# A minibinder against a Legionella immunoglobulin-like domain

The target was a Legionella protein with a bacterial immunoglobulin-like domain.

Target sequence: MKKRIPGIFGFGLILLSALGNAGTQPKFSIINTVRPPALIAPGDIVGAQYLVTNNTLITRELTLVPLTGVQQITAGPNACQNPFVLAHGQSCFLNLVFNSNFANGVHNGPEICKTVAGGGNVPSQFLCSQPSRTDLLNITVQ

Starting binder: SSALEVFEAFFAKYKNFSPEALERFTARRERIIARGGRYARRFARALERVRREFAPGDFDEDDMDDLFNFFERRNQ

Predicted starting complex, target first:
């Protein structure tokens, strides 16, 4: 087995996500249901929530791609675990906390990917989705 | 390994595809091989990675179509 091929790896992942956003349903829809403030003070901790749905025809094991300053909360009603399994058409709530003590902002994601087989919560980068552009995390610390 | 060998190994492992899909994928594979060079090698490396990261059955016909579309669209 060859190790990851960086150019192909990153290239394929990005475009597969973009294909899902251009007027067709993405493989995993990630719809903002609780929007965080766009501007926060240093030291602030704010929450965000997304509804994640598996729009593909088979059951998928999914995980959140790590993002500095962002922590997933797995407690709560119908909360996405890490990793989490969704059947076709099934949904869960991705509960997130951005903690400005660990990052000076966040301006992308959350990104959800199929897990690498046997890898647990390791994201494969071939089958990923992000929210629509207006639903991306976009928090500035001032 | 050559791009053709990678394609054959991939499709030998993923036997859950319908005969109609296999015929479609074979034609699309042949067009990629015919373009040759860097293009064929890039696609072959993507297939090797799929084979390693997805258990059999975790990469369905729709996923395969998307992979072909991605490579075909970038070079059209």
């Amino acid at each position: 087995m060859k190790k990851r091929i960086p150019g192909i790896f990153g290239f394929g992942l990005i475009l597969l996500s973009a294909l899902g956003n251009a007027g067709t349903q993405p493989k995993f829809s990630i719809i903002n249901t609780v929007r965080p403030p766009a501007l926060i003070a240093p030291g602030d901790i704010v929450g965000a929530q997304y509804l994640v749905t598996n729009n593909t025809l088979i059951t998928r094991e999914l995980t959140l791609v790590p993002l500095t300053g962002v922590q997933q909360i797995t407690a709560g009603p119908n909360a996405c675990q890490n990793p989490f399994v969704l059947a076709h058409g099934q949904s869960c709530f991705l509960n997130l906390v951005f903690n400005s003590n660990f990052a000076n902002g966040v301006h992308n994601g959350p990104e959800i990917c199929k897990t690498v087989a046997g890898g647990g919560n390791v994201p494969s980068q071939f089958l990923c989705s992000q929210p629509s552009r207006t639903d991306l995390l976009n928090i500035t610390v001032q | 390994s050559s791009a053709l060998e990678v394609f054959e190994a991939f499709f030998a492992k993923y036997k859950n595809f319908s005969p109609e899909a296999l015929e479609r994928f074979t034609a699309r594979r042949e067009r990629i091989i015919a373009r040759g060079g860097r293009y064929a090698r890039r696609f072959a490396r993507a297939l090797e990675r799929v084979r390693r990261e997805f258990a059999p059955g975790d990469f369905d016909e729709d996923d395969m179509d998307d992979l072909f579309n991605f490579f075909e669209r970038r070079n059209q």

All structures and outcomes described here were computed, so every statement about binding is a prediction and not a measurement.

## The end of helix 3 and the adjoining loop

The first mutant carried A55G, at a binder loop alanine that only grazed the target's Ala117. Predicted affinity was essentially unchanged, and the starting design remained the current lead. Gly55 grazed the same residue, while the binder shifted and its Glu53 gained a backbone hydrogen bond to target Lys114. The alanine's methyl group apparently contributed little.

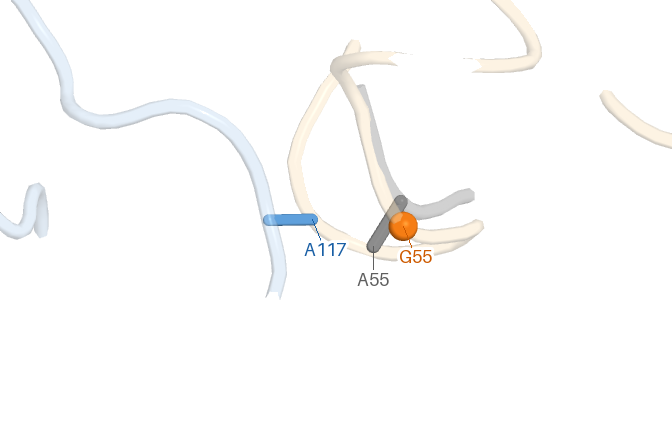
A55G beside target Ala117, with the old side chain in gray, the new one in orange and target residues in blue. In every panel, a dashed line is a polar contact in that particular model; the text goes by what most predictions agree on, which may be fewer bonds.

E53Q altered a helix 3 glutamate that lay against target Val116 and hydrogen-bonded to Ser124 and, backbone to backbone, to Ala117. This change was expected to hurt and was dropped. In a shifted pose, Gln53 kept only the backbone bond, although binder Phe54 now reached Ser124. The lost side-chain contacts probably accounted for the decrease in this setting.

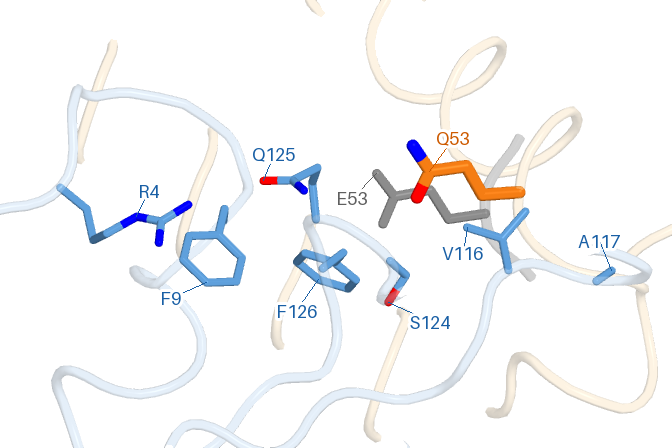
E53Q with target Val116, Ala117, Ser124, Gln125 and Phe126.

The next mutant combined A55L, D60Y and F70L. Besides Ala55, it replaced the binder's loop Asp60, which formed a salt bridge with target Arg60, and helix 4's Phe70, which rested on target Leu15. Predicted affinity decreased sharply, and no reliable complex emerged. Losing a charge pair and shrinking a hydrophobic contact could both have mattered.

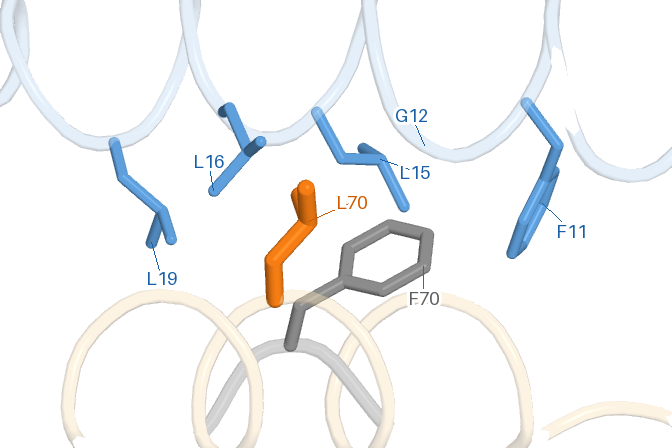
F70L laid onto the earlier pose, near target Phe11, Leu15 and Leu16.

R52Y, E53S and F54W changed consecutive binder residues. Arg52 had no consistent contact, Glu53 met target Val116, Ala117 and Ser124, and the loop's Phe54 nestled against Lys114, Phe126 and Leu127. The set was expected to hurt badly, and its placement on the target was uncertain. Serine may have been too short to replace glutamate, or tryptophan too bulky for the phenylalanine's site.

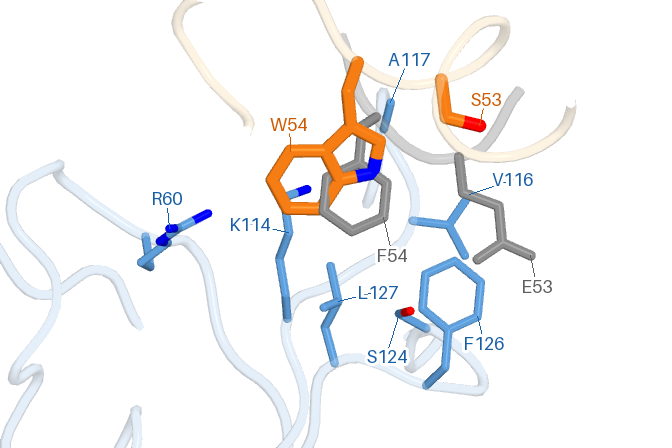
F54W and E53S among target Lys114, Val116, Ser124, Phe126 and Leu127.

A46I was then tried together with E53Q and A55G. Ala46, in helix 3, just reached target Phe126, while Glu53 and Ala55 made their original contacts around Val116, Ala117 and Ser124. Predicted affinity increased, and this mutant became the current lead.

Ile46 made firm contact with Phe126, Gln53 kept both Val116 and the Ala117 backbone bond, and Gly55 still brushed Ala117. As the pose shifted, binder Phe54 gained Ser124 and binder Asp60 lost its salt bridge. Since neither E53Q nor A55G had helped alone, better hydrophobic cover of Phe126 by isoleucine was a plausible reason, although A46I was never tested by itself.

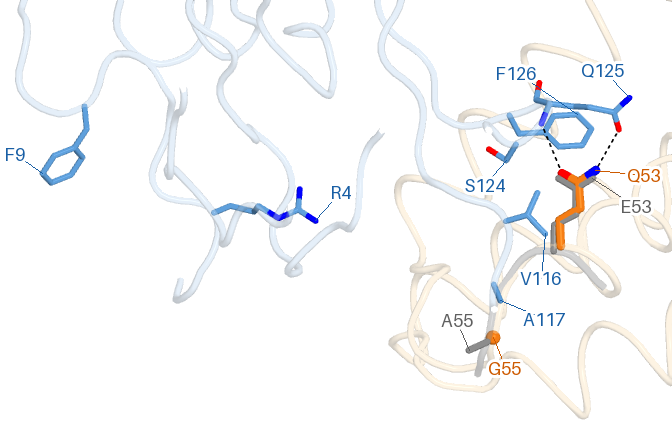
E53Q and A55G with target Val116, Ala117, Ser124, Gln125 and Phe126.

## Around target Phe126 and Lys27

L67P replaced a helix 4 leucine that leaned on target Phe126. The result was a large decrease in predicted affinity, with no dependable binding mode. Proline lacks the backbone NH needed within a helix, so it probably distorted helix 4 as well as removing the leucine's hydrophobic surface.

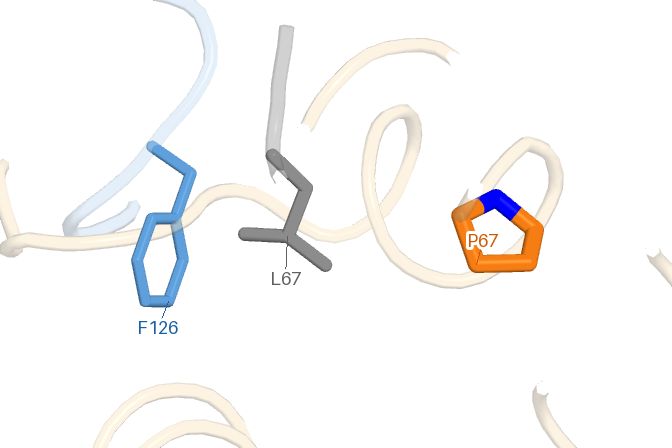
L67P laid onto the earlier pose, beside target Phe126.

R49A, D62Q and D66K came next. In helix 3, Arg49 hydrogen-bonded to target Gln125 and lay along Phe126. In helix 4, Asp62 skimmed target Lys27 and Leu57, and Asp66 formed a salt bridge with Lys27. These changes were expected to hurt greatly, and the binder could not be placed with confidence. A lysine facing Lys27 would turn attraction into repulsion, and alanine would leave Phe126 less covered, but neither effect was isolated.

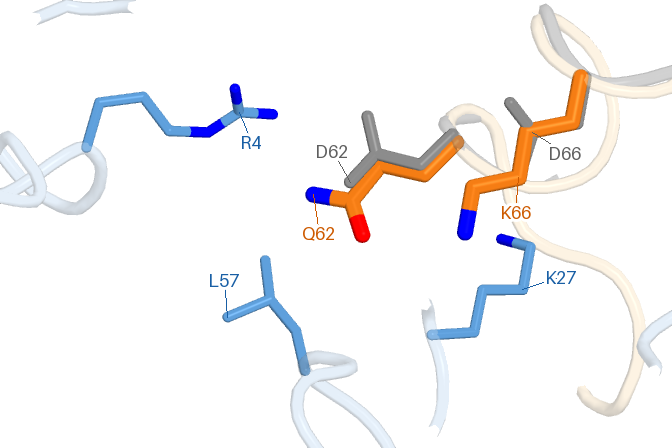
D66K and D62Q laid onto the earlier pose, near target Lys27 and Leu57.

F54M exchanged the binder's loop phenylalanine, then in contact with target Lys114, Ser124, Phe126 and Leu127. It was expected to help and was carried into the current lead. Met54 gave up Ser124 but held the others, and neighboring Gln53 gained contact with target Gln125 and Phe126. A flexible, slimmer hydrophobic side chain seemed to fill the site while letting the glutamine settle closer.

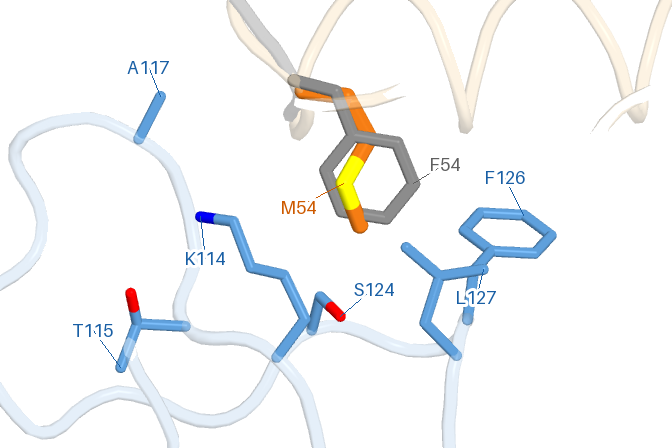
F54M among target Lys114, Ser124, Phe126 and Leu127.

Another mutant joined R49K, D58Y and F59I. Binder Arg49 lay on target Phe126, and the loop's Phe59 on Leu127. The loop's Asp58 sat against target Lys114, formed a salt bridge with it and made a backbone hydrogen bond to target Arg60. Predicted affinity decreased steeply, leaving no trustworthy structure of the complex. Removing the charge that faced Lys114 was one likely cost, though the other changes may have added to it.

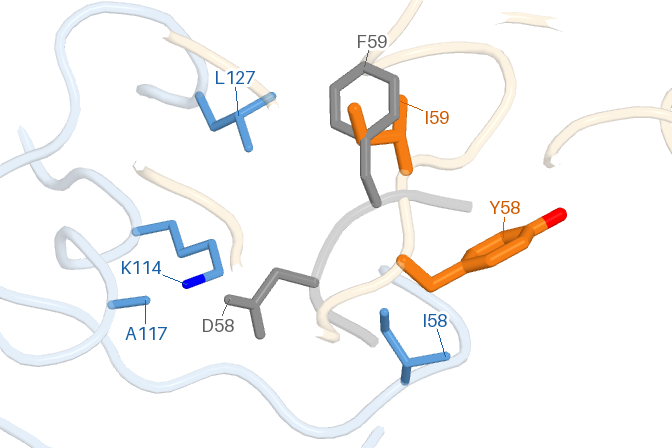
D58Y and F59I near target Ile58, Lys114 and Leu127.

With I46F, F59M and D63P, the binder residues at stake were Ile46 on target Phe126, Phe59 on Leu127, and helix 4's Asp63, which touched Leu127 and formed salt bridges with target Lys27 and Arg60. This combination was expected to hurt severely, and no convincing pose was found. Proline would erase those salt bridges and might disturb the helix, so the result said little about the two hydrophobic swaps.

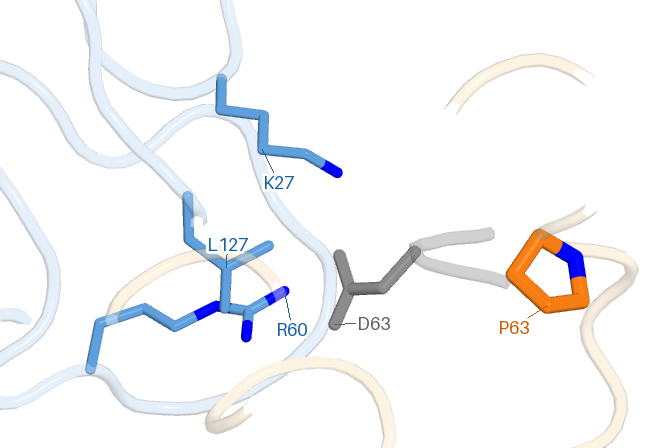
D63P laid onto the earlier pose, facing target Lys27, Arg60 and Leu127.

## The target's Val116 to Leu127 loop and its basic neighbors

V50Y, Q53H and D63E were made together. Val50, in helix 3, rested on target Phe126, and Asp63 bridged Lys27 and Arg60. Gln53 now fitted against target Val116, Ser124, Gln125 and Phe126, keeping its Ala117 backbone bond and hydrogen-bonding to both the backbone and side chain of Gln125. Predicted affinity decreased by a wide margin, and the docking became unreliable. Although glutamate preserved the charge at 63, its extra length or the new rings at 50 and 53 may have spoiled a close fit.

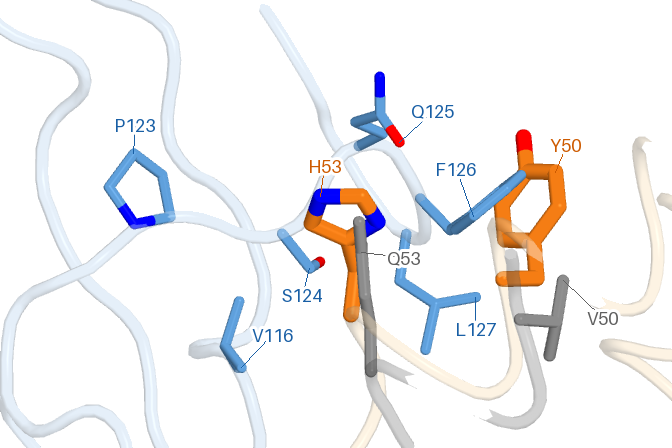
Q53H and V50Y laid onto the earlier pose, with target Val116, Ser124, Gln125 and Phe126.

The same binder residues, with the same contacts, were next given V50R, Q53S and D63Y. The mutant was expected to hurt binding heavily and had no well-defined pose. It put a charge beside target Phe126, shortened the side chain that reached Gln125 and removed the acid facing Lys27 and Arg60, any of which could have been costly.

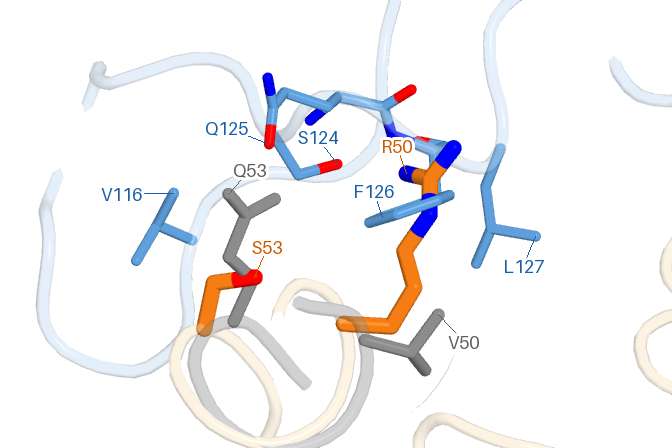
Q53S and V50R laid onto the earlier pose, with target Val116, Gln125, Phe126 and Leu127.

## The rim and center of the interface

A3P, L22R and D62T involved Ala3 in helix 1 and Leu22 in helix 2, neither in sustained contact with the target, and Asp62, which lightly touched target Lys27 and Leu57. An increase in predicted affinity made this mutant the current lead. Pro3 and Arg22 stayed clear of the target, and Thr62 made the same faint contacts as the aspartate. The contacts did not explain the gain, and no single change could be credited.

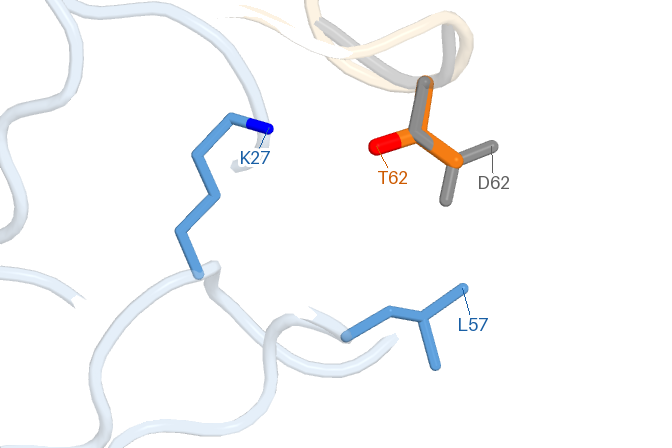
D62T near target Lys27 and Leu57, with the old binder laid onto the new pose.

The following mutant carried Q53E, F59Y and D66T. Binder Gln53 held its network around target Gln125, Phe59 by now had no persistent contact, and Asp66 paired with target Lys27. Predicted affinity decreased markedly, without a credible complex. Glutamate had been preferred at 53 in the starting design, but it cannot donate hydrogen bonds as glutamine does, which may have mattered in the newer arrangement. Losing the Lys27 salt bridge was another possible cause.

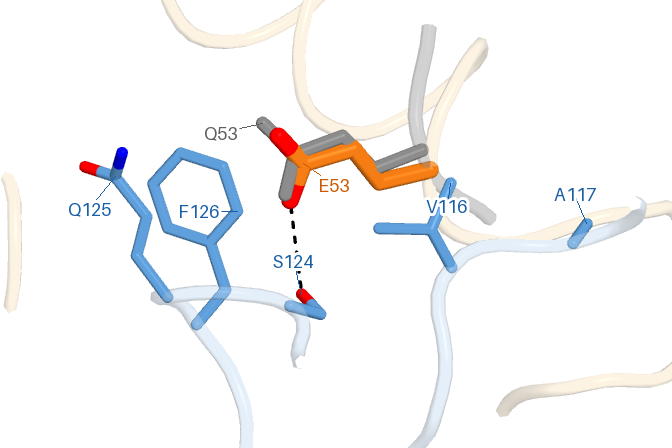
Q53E with target Val116, Ala117, Ser124, Gln125 and Phe126.

N16A, V50T and L67R altered a binder loop asparagine that grazed target Ile58, the valine on target Phe126, and Leu67, which no longer touched the target consistently. Together they were expected to hurt a great deal, and the pose was left unresolved. Both V50T and L67R brought polar groups near a hydrophobic patch, and arginine might also have unsettled the binder's own packing.

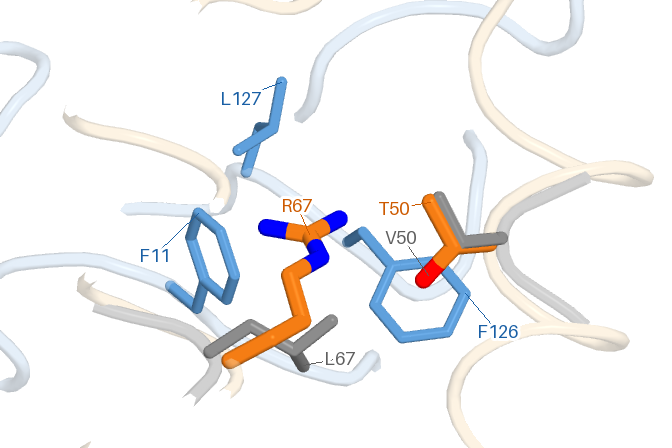
L67R and V50T laid onto the earlier pose, near target Phe11, Phe126 and Leu127.

R49K was revisited alongside G57S and D58P. Binder Arg49 lay on target Phe126, the loop's Gly57 brushed target Ile58, and binder Asp58 held target Lys114 and Arg60. The decrease in predicted affinity was large. In a shifted pose, Lys49 retained Phe126 and added contact and a hydrogen bond with Gln125, while Ser57 had no lasting contact. Pro58 merely skimmed target Ile58, Arg60 and Leu127. The lost salt bridge and backbone bond at 58 offered the likeliest explanation, perhaps compounded by a stiffer loop.

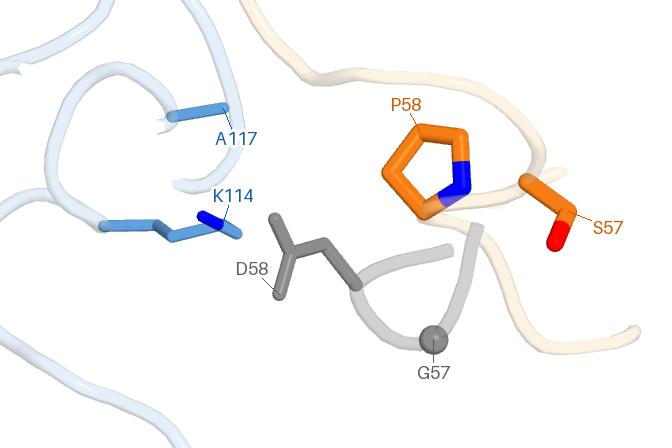
D58P and G57S near target Lys114 and Ala117.

Q53S, M54T and T62E replaced the binder glutamine bonded to target Gln125, the methionine set against Lys114, Phe126 and Leu127, and the threonine at the edge of Lys27 and Leu57. The changes were expected to hurt substantially, and no secure placement was obtained. Short polar side chains at 53 and 54 probably left the center of the interface underfilled.

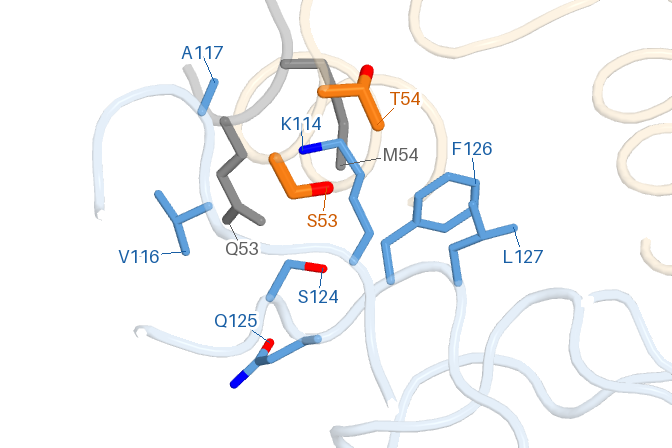
Q53S and M54T with target Lys114, Val116, Gln125, Phe126 and Leu127.

## The complete interface

The best design overall carried A3P, L22R, A46I, E53Q, F54M, A55G and D62T. Its predicted affinity was far higher than that of the starting design, and its interface was modelled with confidence.

Final binder: SSPLEVFEAFFAKYKNFSPEARERFTARRERIIARGGRYARRFARILERVRRQMGPGDFDETDMDDLFNFFERRNQ

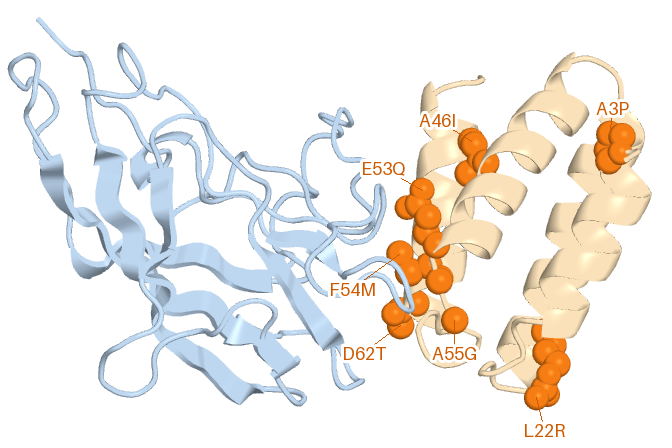
The whole final complex, with the target in pale blue, the binder in pale orange and side chains that differ from the start as orange spheres.

The predictions favored a binder that covered target Phe126 and Leu127 with close-fitting side chains. Val50 and the long Arg49 lay against Phe126, and Ile46 reached it when introduced. At binder position 54, flexible methionine was preferred to phenylalanine. Glutamine at 53 tied the binder to target Ala117 and Gln125, but was favored only in the company of other changes.

Beside this patch, the predictions favored acidic binder residues opposite the target's positive charges: Asp58 for Lys114, Asp63 for Lys27 and Arg60, and Asp66 for Lys27. Binder Asp60 ended up against target Ile58, its original salt bridge apparently dispensable.

The predictions disfavored proline at binder position 67, as well as combinations that removed the aspartates at 58, 63 or 66, put bulky or polar side chains at 50, or shortened 53 and 54. Because most of those changes came in groups, their individual costs remained uncertain.